Designing a nanobody against a DUF4864 protein

The surface our nanobody covers is a patch of β-strands, where greasy and charged side chains lie together, plus the nearby end of the chain. It belongs to the DUF4864 domain-containing protein of Aminobacter carboxidus. Every structure and binding effect here is computed rather than measured, and may be mistaken.

The target sequence: MRSAAIALMLLVLALPARADHFSIHEVQKTITEQITAFRSGDHARAYELSAPNVRENYPTLASYMALIKDSFQPIADARAFVFGPVDEINISTITQEVIIEGSDGGTYQAFYTLELQGDGVWRITGVTIQQANDRLI

The starting nanobody, numbered sequentially along its chain: QVQLQESGGGLVQPGGSLRLSCAASGFTIINAFMRWYRQAPGEEREFVAFIAGDNGYTNYADSVKGRFTISRDNGKNTLYLQMNSLKPEDTAVYFCVALIGGGRYSWGQGTQVTVSS

In silico complex, binder last:
Amino acid sequence: MRSAAIALMLLVLALPARADHFSIHEVQKTITEQITAFRSGDHARAYELSAPNVRENYPTLASYMALIKDSFQPIADARAFVFGPVDEINISTITQEVIIEGSDGGTYQAFYTLELQGDGVWRITGVTIQQANDRLI
Amino acid sequence: QVQLQESGGGLVQPGGSLRLSCAASGFTIINAFMRWYRQAPGEEREFVAFIAGDNGYTNYADSVKGRFTISRDNGKNTLYLQMNSLKPEDTAVYFCVALIGGGRYSWGQGTQVTVSS
Repeated sequence: MRSAAIALMLLVLALPARADHFSIHEVQKTITEQITAFRSGDHARAYELSAPNVRENYPTLASYMALIKDSFQPIADARAFVFGPVDEINISTITQEVIIEGSDGGTYQAFYTLELQGDGVWRITGVTIQQANDRLI
Repeated sequence: QVQLQESGGGLVQPGGSLRLSCAASGFTIINAFMRWYRQAPGEEREFVAFIAGDNGYTNYADSVKGRFTISRDNGKNTLYLQMNSLKPEDTAVYFCVALIGGGRYSWGQGTQVTVSS
């Protein structure tokens, strides 16, 4: 009779298949803080929550706020928002959908991309926005 | 699976009150834009009321402002519409509607409200 080899199974902590709940919480915290900063007129805080690539392209607060008002007005004057699905691009890059009610009464989908920075903070590297198709029957 | 189930409709005299409920399952209502719509016979669907966000931001159609109150109980995952001072023109099927994200929205089957003397 041949002896069966007993393999000792190492207990491996469950690895997140997607972004872990702490990273998602920190991503959502950054977005919430930026929308709150826009609502309160704390534009310097909103700018700080953007990643270096954004600040390189818009190197002054004035140029950043001009972009926001020109292309992202529903975010700048958001009346309400909720978080939609999150998508982990990789361990340090997360995309978060945000549904926004603008002051114009319109409903928008915003797709935020955030990257984990060297200081441990998740910062916004990009946003795309489109009007939600809520007029469909 | 996402489901919305309305209840609380019925027949009421002008000036009366009703409270509609919408029990949600398959998602958390605090994470959605929640709305009431209504549709009278032969008419297009009409926006009634909206609630969203952690702060519970609300908005109303002018025709119901001051008479209707939208609210939610996040612990019961349930949306409400308190309808006071009801008028014959409020007669309609009332729908609970959720926009959940990812381009998805869901409609309940509706509950009939009839305001008649």

At the outset, the binder's Phe33 lies across the target's Phe81, Val82, Ile99, Ile100, Glu101 and Thr107. The binder's Arg35 forms salt bridges with the target's Glu101 and Asp134 and a hydrogen bond to Thr107, while Phe50, in CDR2, rests against Glu101. Each round changes the current lead, the best design so far.

Does Ile30Leu + Tyr57Lys compromise predicted binding? Yes, severely. Ile30, in CDR1, only grazed the target's Val82, but Tyr57, in CDR2, lay against Arg79 and Ala80 and hydrogen-bonded to Arg79. The variant has no reliable placement. Trading a ring for a positive charge beside arginine is a plausible cause, though we cannot separate the replacements.

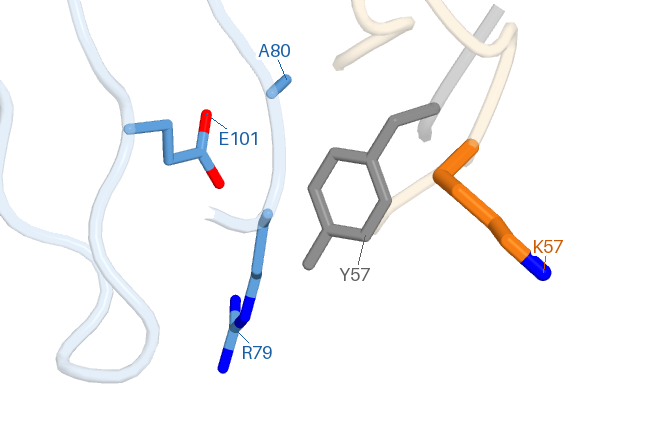
Tyr57Lys near the target's Arg79, Ala80 and Glu101, with the old side chain gray, the new one orange and target residues blue. The close-ups each come from a single predicted structure, whose polar contacts are dashed; the text goes by what most predictions agree on, which may be fewer bonds.

Is the predicted effect of Ala52Ile on affinity positive, negative or null? Strongly negative. Ala52, in CDR2, just brushed the target's Ala80, and with isoleucine no dependable complex emerges. Perhaps the branched side chain has no room.

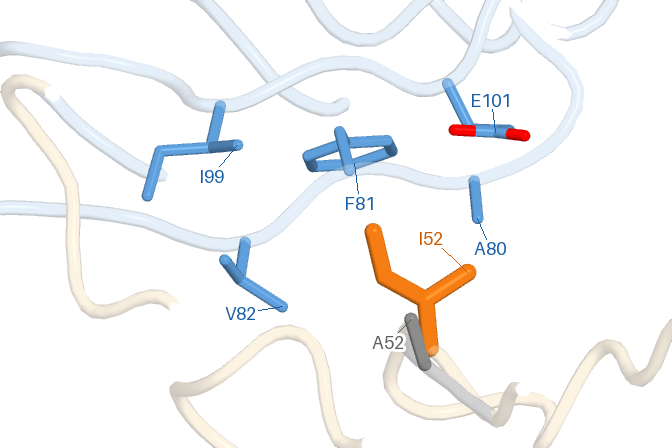
Ala52Ile, overlaid on the earlier pose, near the target's Ala80, Phe81 and Val82.

Does Arg35Ser + Gly102Ile help or hurt? It hurts badly in the prediction, leaving the binding position uncertain. Serine cannot reproduce Arg35's salt bridges, and isoleucine may disturb the CDR3 backbone where Gly102 hydrogen-bonded to the target's Glu97. Either could be responsible.

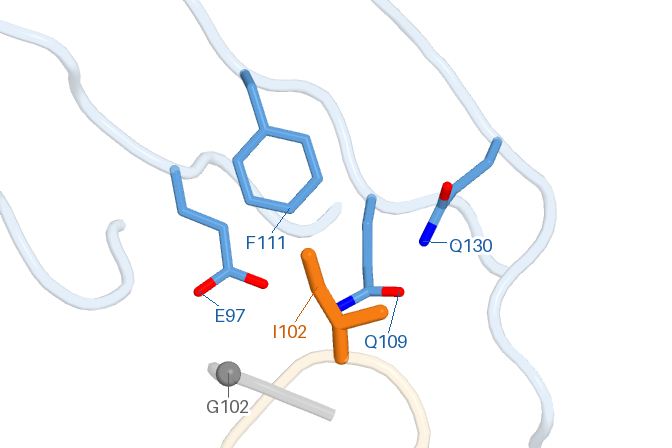
Gly102Ile, overlaid on the earlier pose, near the target's Glu97, Gln109 and Phe111.

How would binding shift if the binder took on Asn31Gly + Phe33Met, both in CDR1? It would probably strengthen, and this pair becomes the current lead. Gly31 skims the target's Val82 and Phe83, as asparagine did. Met33 keeps Ile99, Ile100 and Glu101 but covers less than the ring. The binder's framework Tyr37 now meets the target's Ile137, while its Leu99 leaves the target's Ile99. These contacts offer no clear explanation for the gain.

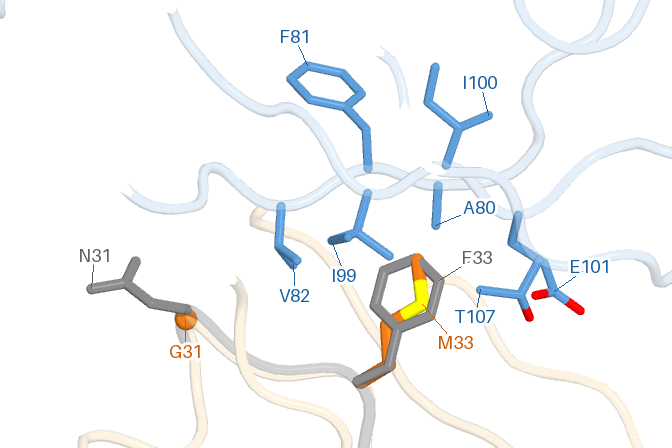
Asn31Gly + Phe33Met beside the target's Val82, Ile99, Ile100 and Glu101.

What is the predicted binding outcome of Val97Lys? A large improvement, which we carry forward. Valine, at the base of CDR3, hardly reached the target's Ile137. Lysine lies along it and hydrogen-bonds to the backbone of both Arg135 and Ile137. The binder's Tyr37 trades its packing for a hydrogen bond to Ile137's backbone, and its Leu99 settles against the target's Ile99 and Leu136. A long chain tipped with a hydrogen-bond donor seems well suited to pinning the target's tail.

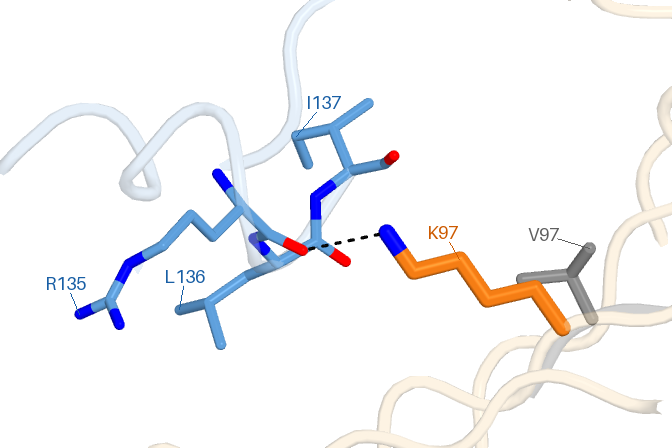
Val97Lys beside the target's Arg135, Leu136 and Ile137.

Is Tyr105Asp expected to compromise binding relative to the current lead? Yes, heavily. The CDR3 tyrosine leaned on the target's Arg135 and Leu136, whereas aspartate makes no lasting contact. The hydrogen bonds from Tyr37 to Ile137 and from Lys97 to Arg135 also vanish, suggesting that the ring holds the tail in place for its neighbours.

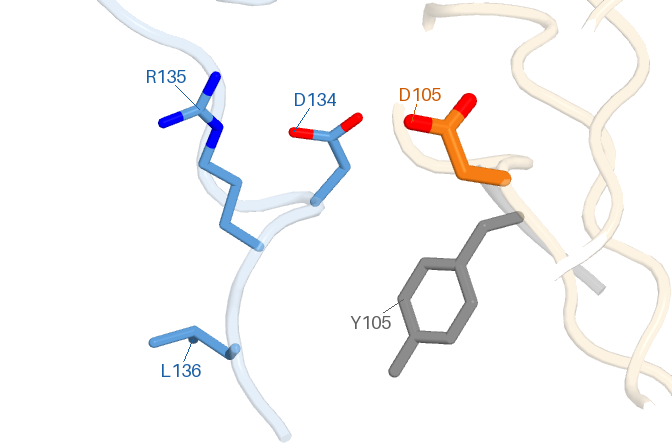
Tyr105Asp near the target's Asp134, Arg135 and Leu136.

And Tyr57Phe: positive, negative or null? Negative, by prediction, though not drastically. Both rings rest on the target's Arg79 and Ala80, and in the current lead Tyr57 already lacks its original hydrogen bond. Elsewhere, Tyr37 loses its bond to Ile137. The local contacts do not explain why the hydroxyl matters.

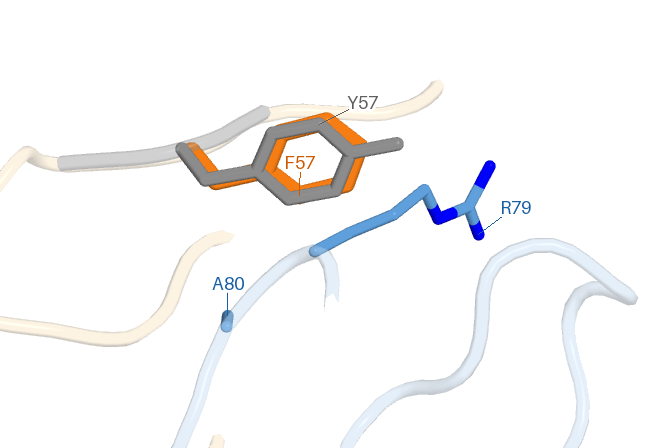
Tyr57Phe beside the target's Arg79 and Ala80.

Does Gly101Asn help or hurt? It is predicted to hurt greatly, and the binder finds no convincing position. This CDR3 glycine lightly touched the target's Gly84, Pro85, Glu97 and Ile99. A side chain may crowd that spot, or the loop may need a bend that glycine makes easily.

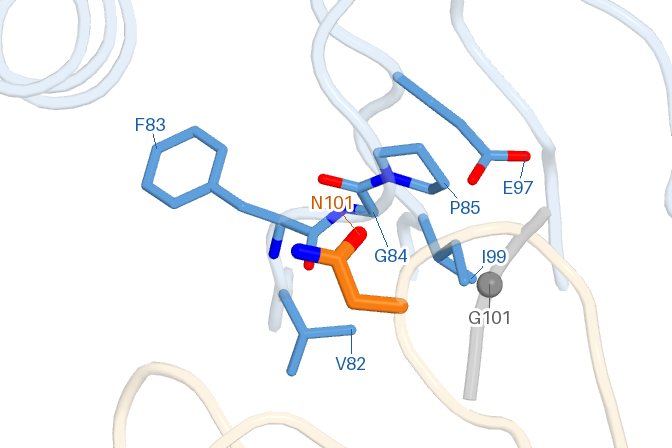
Gly101Asn, overlaid on the earlier pose, near the target's Gly84, Pro85, Glu97 and Ile99.

How would binding shift with Met33Phe? It would probably stay about the same, so methionine remains. It now touches the target's Val82, Ile99, Ile100 and Glu101, and phenylalanine adds Phe81 and Thr107 to no apparent benefit. Either large hydrophobic side chain serves. This hints that Gly31 drove the earlier gain, although Lys97 has arrived since.

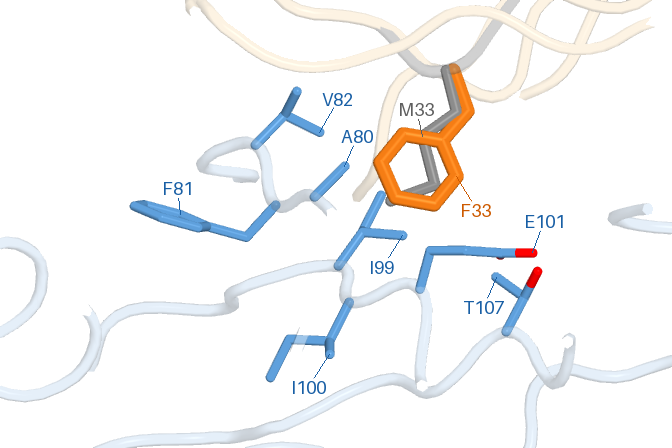
Met33Phe beside the target's Phe81, Val82, Ile99, Ile100, Glu101 and Thr107.

What outcome should we expect from Tyr105Glu? A large predicted reduction in binding. Instead of a ring against the target's Arg135 and Leu136, we have a negative charge near its Asp134. The binder's Lys97 gains a salt bridge to Asp134 but loses both backbone hydrogen bonds, and Tyr37 loses its own. The new ion pair apparently cannot replace that grip.

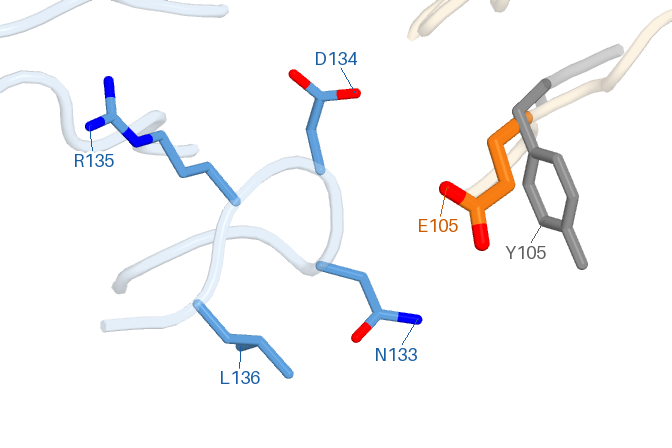
Tyr105Glu near the target's Asp134, Arg135 and Leu136.

Does Tyr57Asp + Gly102Tyr compromise modelled binding? Yes, sharply, and no trustworthy arrangement remains. Aspartate might seem a partner for the target's Arg79, but it removes the ring covering Arg79 and Ala80. Tyrosine adds bulk where the Gly102 backbone bonded to Glu97. We cannot apportion the damage.

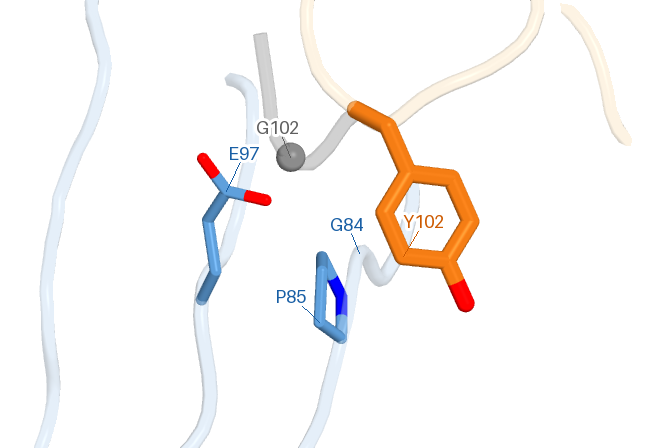
Gly102Tyr near the target's Gly84, Pro85 and Glu97.

Is the computed effect of Gly31Leu + Met33Asn positive, negative or null? Very negative, with no settled binding position. Leucine enlarges a residue that only skimmed the target's Val82 and Phe83, while asparagine brings a short polar group to the greasy patch around Val82, Ile99 and Ile100. Both could contribute.

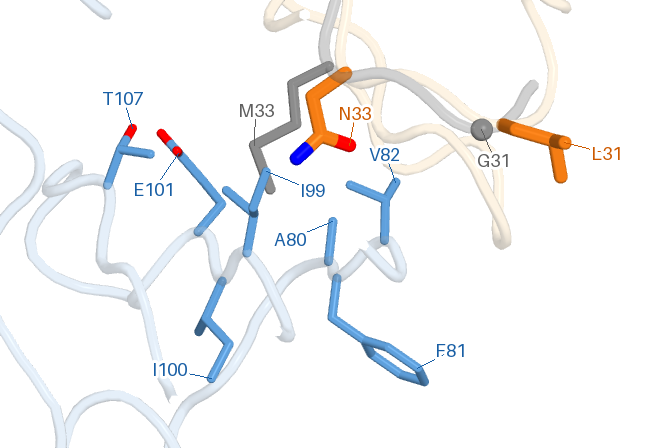
Gly31Leu + Met33Asn, overlaid on the earlier pose, near the target's Val82, Ile99 and Ile100.

Does the uncharged replacement Tyr105Asn help or hurt? It hurts predicted binding a great deal. Asparagine hydrogen-bonds to the backbone of the target's Arg135, but the ring's packing against Arg135 and Leu136 is gone, as is Tyr37's bond to Ile137. So charge alone seems unlikely to explain the results at this position.

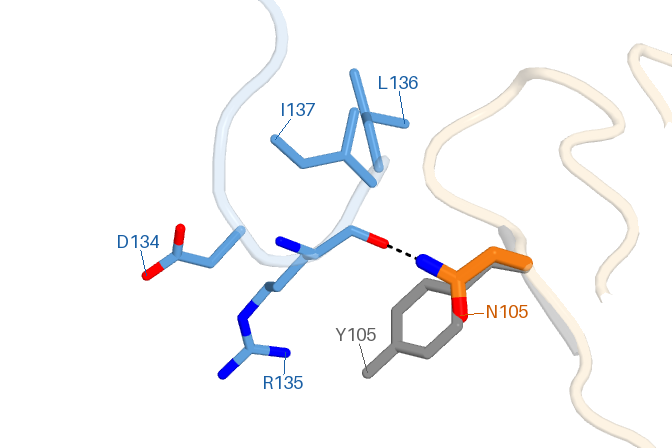
Tyr105Asn beside the target's Arg135, Leu136 and Ile137.

How would binding shift with Met33Phe + Lys97Val? It would likely weaken considerably. Phenylalanine regains its broader footprint, but valine keeps no steady hold on the target's tail. The binder's Tyr37 also loses Ile137, Leu99 loses Leu136, and Tyr105 loses Arg135. Because Met33Phe alone was neutral, we can reasonably blame the missing lysine.

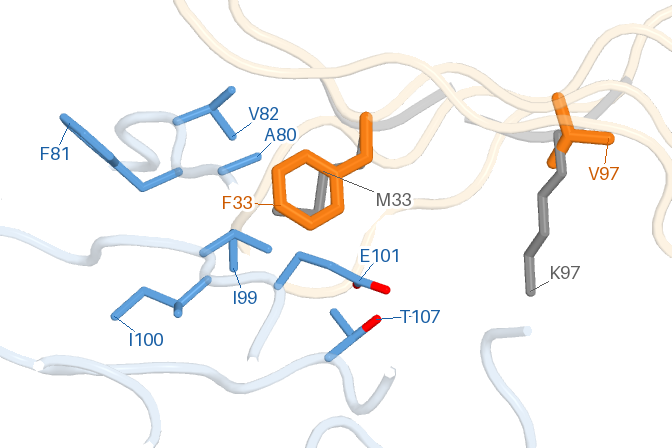
Met33Phe + Lys97Val, with the target's Phe81, Val82, Ile99 and Glu101 among the residues drawn.

What is the predicted outcome of Met33Asn + Leu99Met? A steep reduction, without a credible complex. Met33 covered the hydrophobic strand patch, and the binder's Leu99 bridged the target's Ile99 and Leu136. Asn33 has now appeared in two failing pairs, which makes it suspect, though it has not been tested alone.

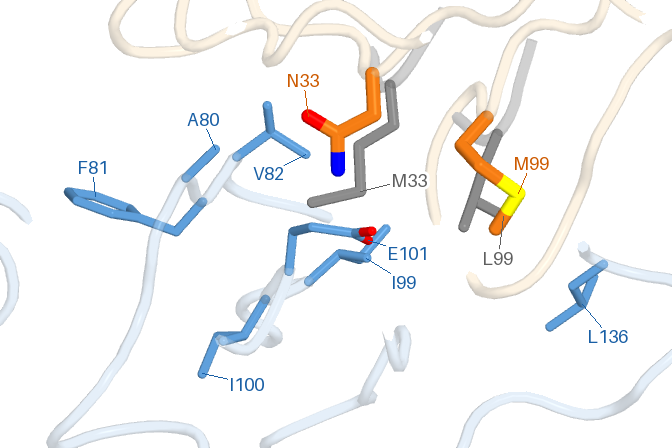
Met33Asn + Leu99Met, overlaid on the earlier pose, near the target's Val82, Ile99 and Leu136.

Does Tyr105Arg compromise predicted binding? Yes, greatly, and the binder's placement becomes unreliable. Arginine might pair with the target's Asp134, but it might equally repel Arg135. What it shares with the other replacements here is the loss of the aromatic ring against Arg135 and Leu136, the likeliest common cause.

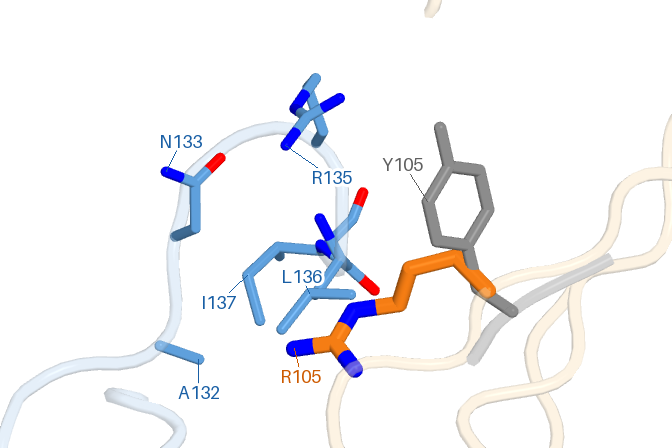
Tyr105Arg, overlaid on the earlier pose, near the target's Arg135, Leu136 and Ile137.

Is the predicted effect of Ala52Gly positive, negative or null? Strongly negative. Glycine brushes the target's Ala80 as alanine did. The binder's Met33 even gains Ala80 and Phe81, and its Asp54 forms a salt bridge with the target's Arg39, so the contacts do not account for the loss. Since isoleucine also fared poorly, alanine may be just the size to support CDR2.

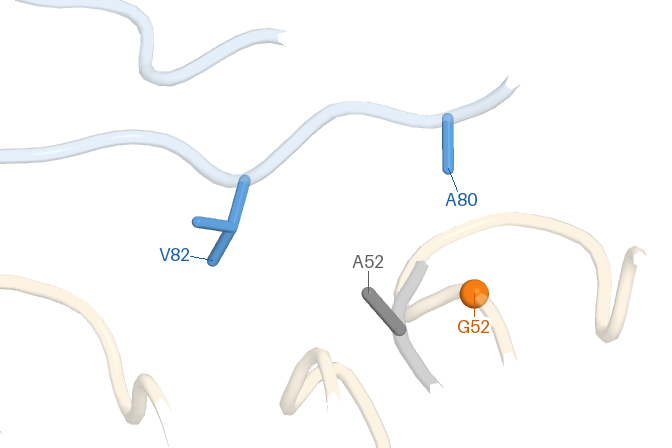
Ala52Gly near the target's Ala80 and Val82.

The best design overall therefore carries Asn31Gly + Phe33Met + Val97Lys. It is predicted to bind far better than the start, with a confidently modelled interface.

Its sequence: QVQLQESGGGLVQPGGSLRLSCAASGFTIIGAMMRWYRQAPGEEREFVAFIAGDNGYTNYADSVKGRFTISRDNGKNTLYLQMNSLKPEDTAVYFCKALIGGGRYSWGQGTQVTVSS

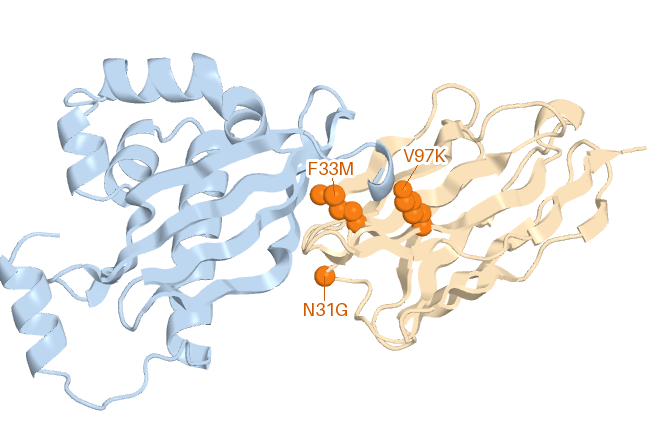
The final complex, with the target pale blue, the binder pale orange and side chains that differ from the start as orange spheres.

What, then, does this target want? The predictions favor a binder that holds both the strands and the tail. On the strands, that means methionine or phenylalanine at binder position 33 over the target's Val82, Ile99 and Ile100, Arg35 and Phe50 at Glu101, and Tyr57 against Arg79 and Ala80. At the tail, they favor Lys97 and Tyr37 bonding to the target's backbone, with Tyr105 and Leu99 packed around Leu136. They also favor keeping Ala52 and the glycines at 31, 101 and 102, although the evidence for 31, 35, 99 and 102 comes from paired replacements. Avoid bulk at those small positions, glycine at 52, a short polar residue at 33, and trading either ring at 57 or 105 for a polar or charged side chain, even when a new hydrogen bond or salt bridge is on offer.